Interface edits in a minibinder against a Helicobacter YlxR domain-containing protein

The starting design is a 94-residue minibinder that lays its first two helices against a YlxR domain-containing protein from Helicobacter.

Target sequence: MKQPKQMRMCVKCRKRFYQKELLRLQSNGYSVCQFSGRGRSFYVCEECLGQPKTLQVIIKMNKLKPSEHHASTLKEIWNLWKK

Starting design: QNAYNKYLTELEEDIEDLVDDLMRELDMMKDDKKKGKPSKESIRGAKSIRDMVKEMPELKKSKEFKRLVKKAMKIALPERKSIYEEIWNILQSQ

Co-folded model of the target and the binder:
């Protein structure tokens, strides 16, 4: 009937959260982006989004090339999610 | 009818997410071996997976998830290894 509690794990702190408490992200192989509705995705809690090392974890986990734009891309996605 | 189908779809997605979580944990075990001890985060990750397995008995039917748990038991450092052994025992219980 109803599925009120879907728990997911933040990839940075590895704690469990309700899915609604997490930002759902995806990699297209070049950058981080919002989940498009299909494909492999991952989750990050708001506390970890505020930590500098979180971006490094995301880059390494998704085998992204270093780029000065990754930080601003993630911050923009974070700002849109908070709205 | 449609509510039941939605429930099955969401359950399948939950299982796939947990499989992905376990695959990421396995990838990160390379870092643990390089340092010679499990990180606090890797132990927490194993415990979080254990708790989610307790909540999802449907995982007993997932050959892929079981195969990944067996791999984790084989390669994890001691404290983390015992958690994956606990997960395996849960998956083998009726």

All structures and outcomes are computed, and none is measured in a laboratory.

On binder helix 1, Asp14 and Asp17 form salt bridges with target Arg8, Asp20 with target Arg40, Glu25 with target Arg14, and Asp31 with target Lys60. Binder Arg24 hydrogen-bonds to the backbone of target Ser41. On helix 2, Arg44 and Ser48 also bond to the target backbone, and Glu55 pairs with target Arg16. Each candidate is built on the best design so far, called the baseline.

For Gly45 to Tyr in helix 2, the predicted effect on binding is unfavorable. The ring rests against target Met9 and Arg14, which glycine only grazes, but binder Asp21, Glu41 and Asp51 exchange or lose contacts. The added bulk may disturb its neighbors, and glycine stays.

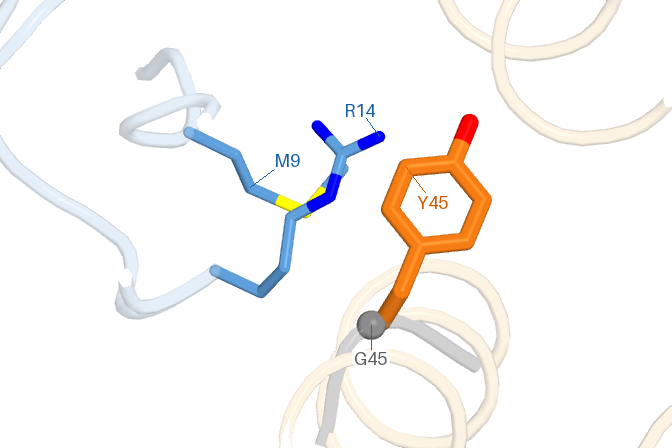
Gly45 to Tyr beside target Met9 and Arg14, with the old side chain gray, the new one orange and target residues blue. The close-ups each come from a single predicted structure, whose polar contacts are dashed; only those that persist from model to model count as bonds in the text.

With Ser48 to Ala and Glu55 to Arg, predicted recognition of the target is poorer than in the baseline. Alanine lacks the hydroxyl that bonds to the backbone of target Arg14, and arginine replaces the salt bridge to target Arg16 with a like charge. Either could be responsible, and neither is kept.

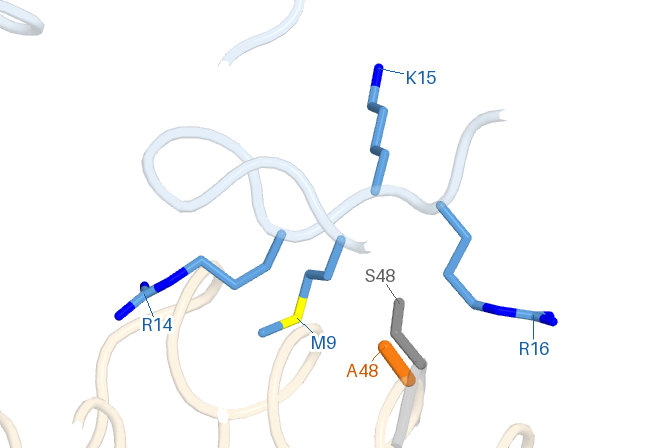
Ser48 to Ala, with target Met9, Arg14, Lys15 and Arg16.

The Asp32 to Glu candidate is predicted to bind better and becomes the baseline. Neither residue at this helix 1 position touches the target consistently. Binder Asp51 gains a salt bridge to target Arg16, but the contacts offer no direct explanation.

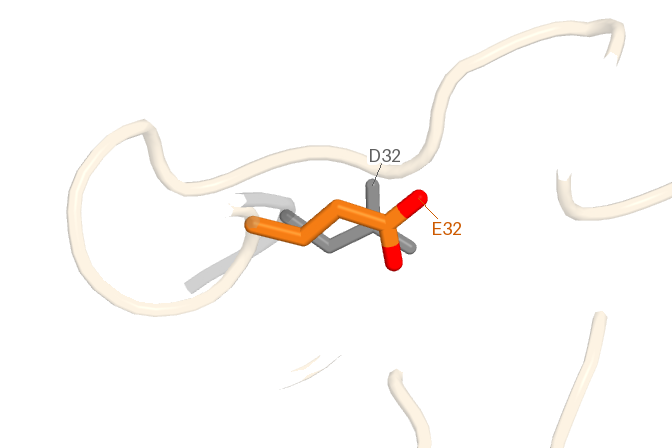
Asp32 to Glu, with no target residue near enough to draw.

Glu25 to Phe produces much looser predicted binding than the baseline and is discarded. The ring still lies against target Arg14 but cannot pair with its charge, which suggests that the salt bridge matters more here than contact alone.

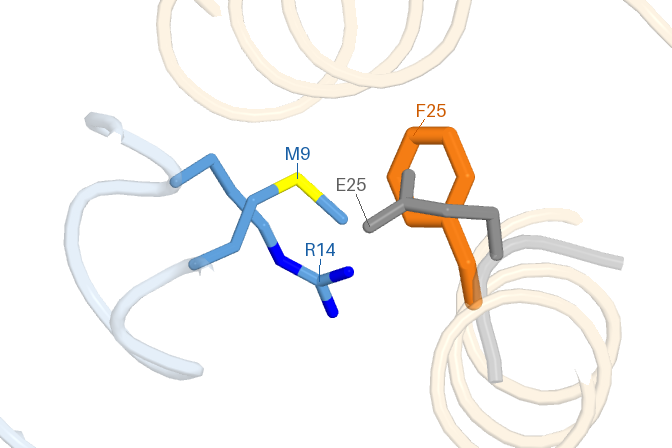
Glu25 to Phe, with target Met9 and Arg14.

For Arg44 to Glu, the computed verdict is neutral, and the baseline stands. Glutamate loses the hydrogen bond to the backbone of target Cys13 but still meets target Arg14 and Lys15. A new salt bridge from binder Glu41 to target Lys12 may compensate, or the lost bond may matter little.

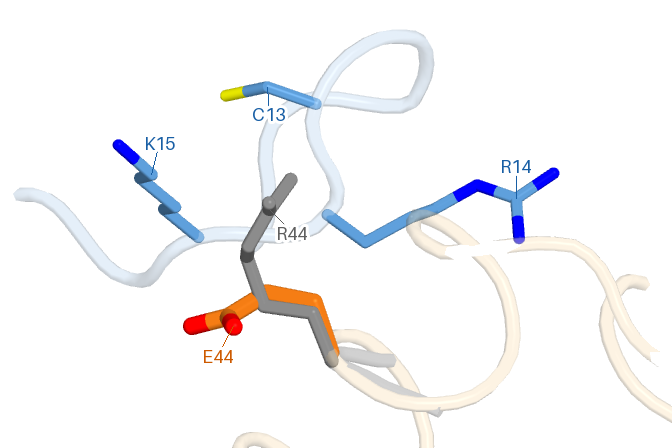
Arg44 to Glu, with target Cys13, Arg14 and Lys15.

With Arg24 to Lys and Glu55 to Arg, modelled recognition is poorer, and the pair is dropped. The shorter lysine loses the bond to target Ser41 and only brushes target Phe42 and Met61, while binder residue 55 loses target Arg16. Both losses plausibly contribute.

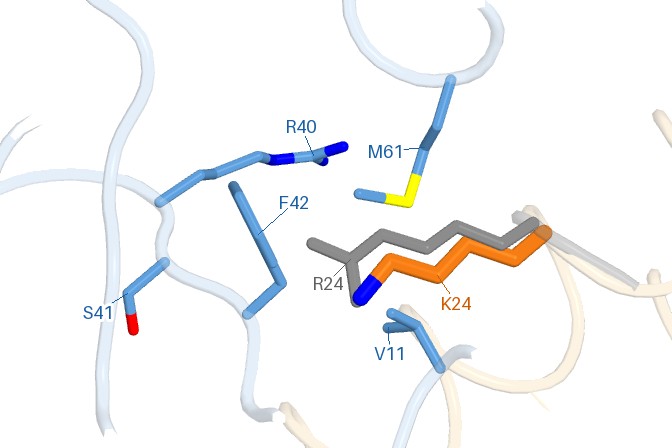
Arg24 to Lys, with target Val11, Arg40, Ser41, Phe42 and Met61.

The Arg44 to Ala candidate brings no predicted gain or loss and is not adopted. Alanine gives up the bond to target Cys13 and most contact with target Arg14 and Lys15. Together with the glutamate result, this suggests that binder Arg44 contributes little despite its contacts.

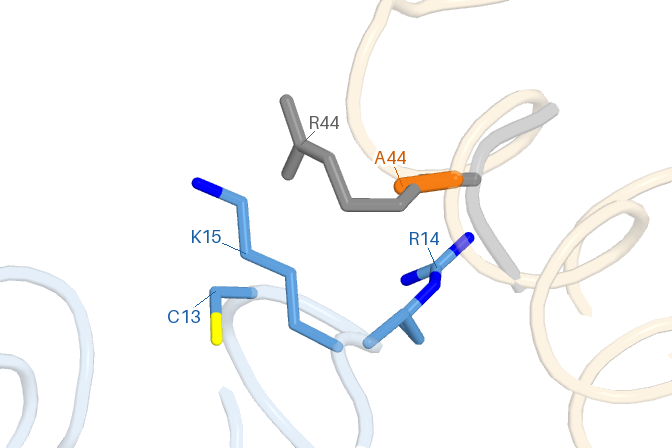
Arg44 to Ala, with target Cys13, Arg14 and Lys15.

Asp20 to Pro with Glu41 to Asn produces far looser predicted binding and is rejected. On helix 2, the asparagine hydrogen-bonds with target Lys12 and Arg14, where glutamate rests against the latter. Proline, however, removes the salt bridge to target Arg40, and binder Asp31 loses its bridge to target Lys60. Proline may distort helix 1, although its effect is not isolated.

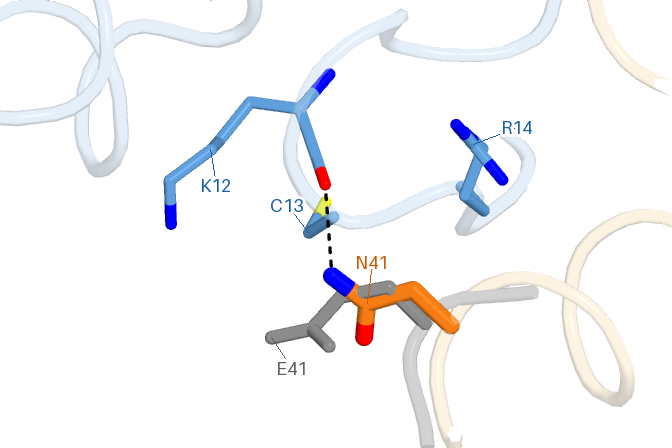
Glu41 to Asn, with target Lys12, Cys13 and Arg14.

For Glu10 to Trp with Glu13 to Val, early in helix 1, the predicted verdict is unfavorable, so both glutamates stay. Tryptophan adds contact with target Gln3 and Pro4, and valine, like glutamate, only skims target Arg8. These contacts do not explain the decline, though removing two negative charges may weaken attraction to this basic surface.

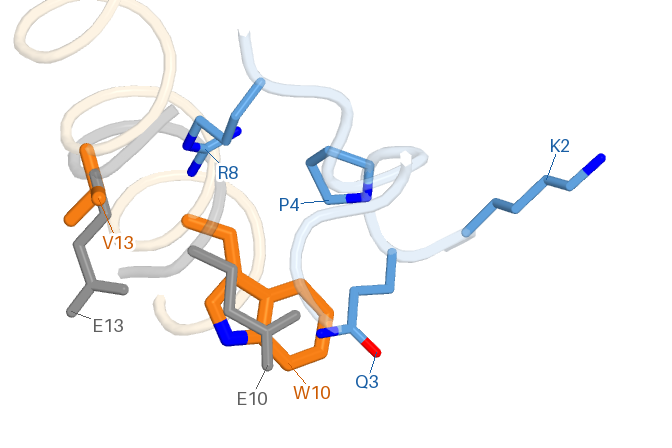
Glu10 to Trp and Glu13 to Val, with target Lys2, Gln3, Pro4 and Arg8.

With Asp14 to Glu, predicted recognition about equals that of the baseline, which is retained. The longer acid keeps the salt bridge to target Arg8 and adds packing against it and target Pro4. Either length appears to serve.

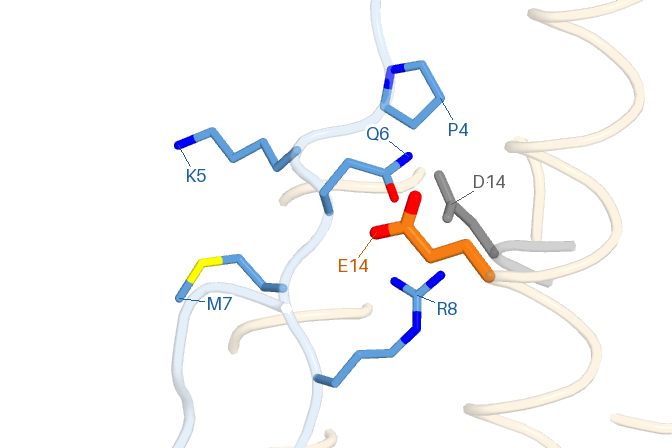
Asp14 to Glu, with target Pro4 through Arg8.

The candidate combining Glu10 to Asp and Arg24 to Phe is predicted to bind worse and is dropped. The aspartate scarcely reaches target Gln3. Phenylalanine keeps contact with target Met61 but loses target Phe42 and the bond to target Ser41, which seems the likelier cause.

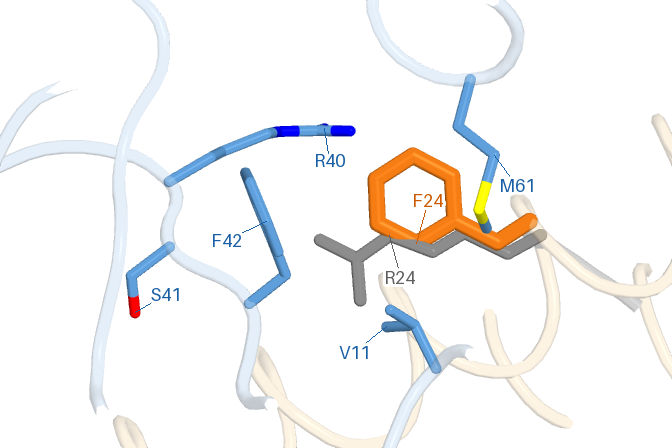
Arg24 to Phe, with target Val11, Arg40, Ser41, Phe42 and Met61.

Asp21 to Trp in helix 1 produces roughly equivalent predicted binding and is not carried forward. Aspartate touches target Met9, whereas tryptophan also covers target Cys10, Val11 and Arg14. Binder Arg24 and Met28 lose packing, which may offset the added surface.

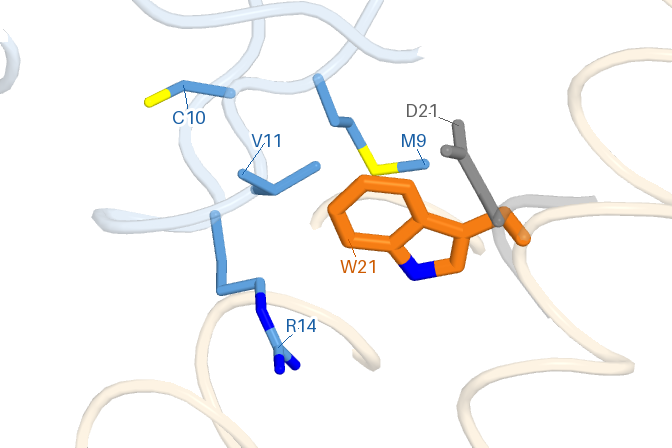
Asp21 to Trp, with target Met9, Cys10, Val11 and Arg14.

For Asp21 to Asn with Ser48 to Asn, the predicted verdict is favorable, and both edits enter the baseline. Local contacts are preserved: both positions touch target Met9, and residue 48 still meets target Arg16 and bonds to the backbone of target Arg14. Farther away, binder Glu10 and Glu13 gain hydrogen bonds to target Gln6. Similar bonds appear with binder Trp21 without benefit, so they cannot fully explain the gain, and neither edit can be credited alone.

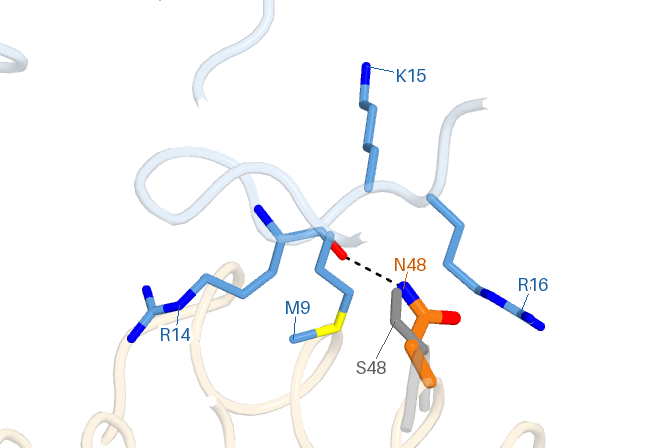
Ser48 to Asn, with target Met9, Arg14, Lys15 and Arg16.

With Glu10 to Asn and Met28 to Gln, both in helix 1, modelled recognition is about unchanged, and the baseline stands. Asparagine preserves the contacts with target Gln6, while glutamine trades packing against target Arg14 for a hydrogen bond, apparently an even exchange.

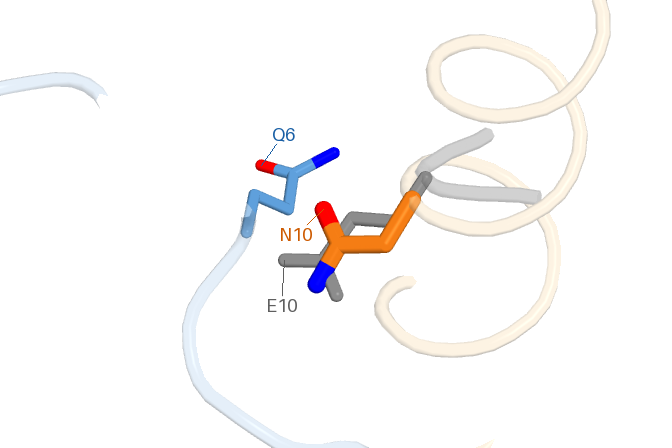
Glu10 to Asn, with target Gln6.

The candidate combining Arg24 to Leu and Glu25 to Met is predicted to bind far worse and is discarded. The nonpolar side chains touch target Met61 and Arg14, respectively, but lose the hydrogen bond to target Ser41 and the salt bridge to target Arg14. Packing again seems a poor substitute for these polar interactions.

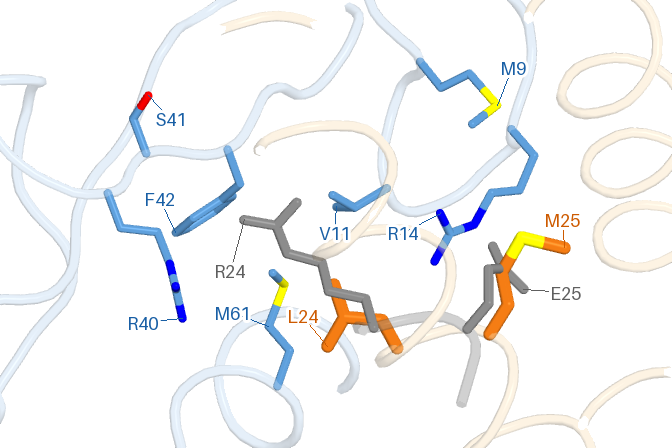
Arg24 to Leu and Glu25 to Met, with target residues including Arg14, Ser41 and Met61.

Asp14 to Asn with Glu55 to Asp produces looser predicted binding and is not kept. Asparagine reduces the salt bridge with target Arg8 to a hydrogen bond, and the bonds to target Gln6 disappear. Aspartate retains the charge at position 55 but seems too short to reach target Arg16.

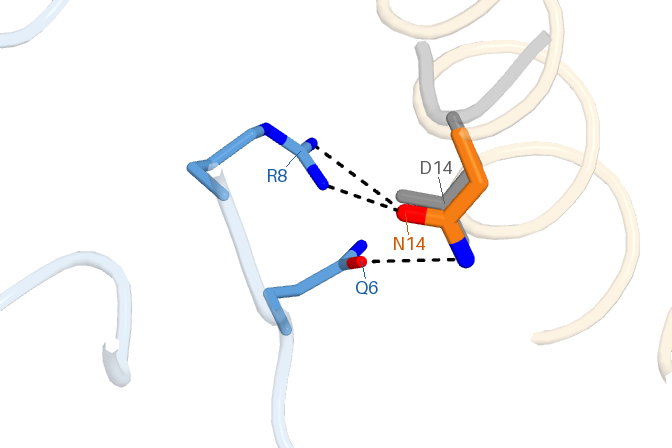
Asp14 to Asn, with target Gln6 and Arg8.

The best design carries Asp21 to Asn, Asp32 to Glu and Ser48 to Asn. It is predicted to bind far better than the starting design, and its interface is modelled with confidence.

Final design: QNAYNKYLTELEEDIEDLVDNLMRELDMMKDEKKKGKPSKESIRGAKNIRDMVKEMPELKKSKEFKRLVKKAMKIALPERKSIYEEIWNILQSQ

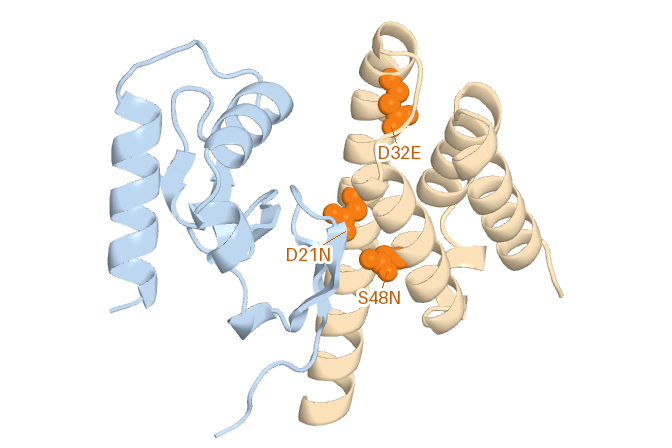
The final complex, with the target pale blue, the binder pale orange and the side chains that differ from the start as orange spheres.

The predictions favor a binder that meets this target's basic residues with well-placed acids. The clearest case is Glu25 against target Arg14. Paired edits also support glutamate at 55 for target Arg16, an acid at 14 for target Arg8 and, less clearly, Asp20 for target Arg40. Binder Asp17 and Asp31 form further salt bridges but are untested. Position 24 appears to need arginine, which both bonds to the target backbone and lies against target Met61, although every replacement comes with a second edit.

The predictions also favor asparagines at binder positions 21 and 48 together, and glutamate at 32, for reasons the contacts leave open, while position 44 tolerates change. They argue against a bulky ring at 45, nonpolar replacements at 24 and 25, a positive charge facing target Arg16 and probably proline within helix 1. None of the added aromatic side chains improves predicted binding, even where it touches more of the target.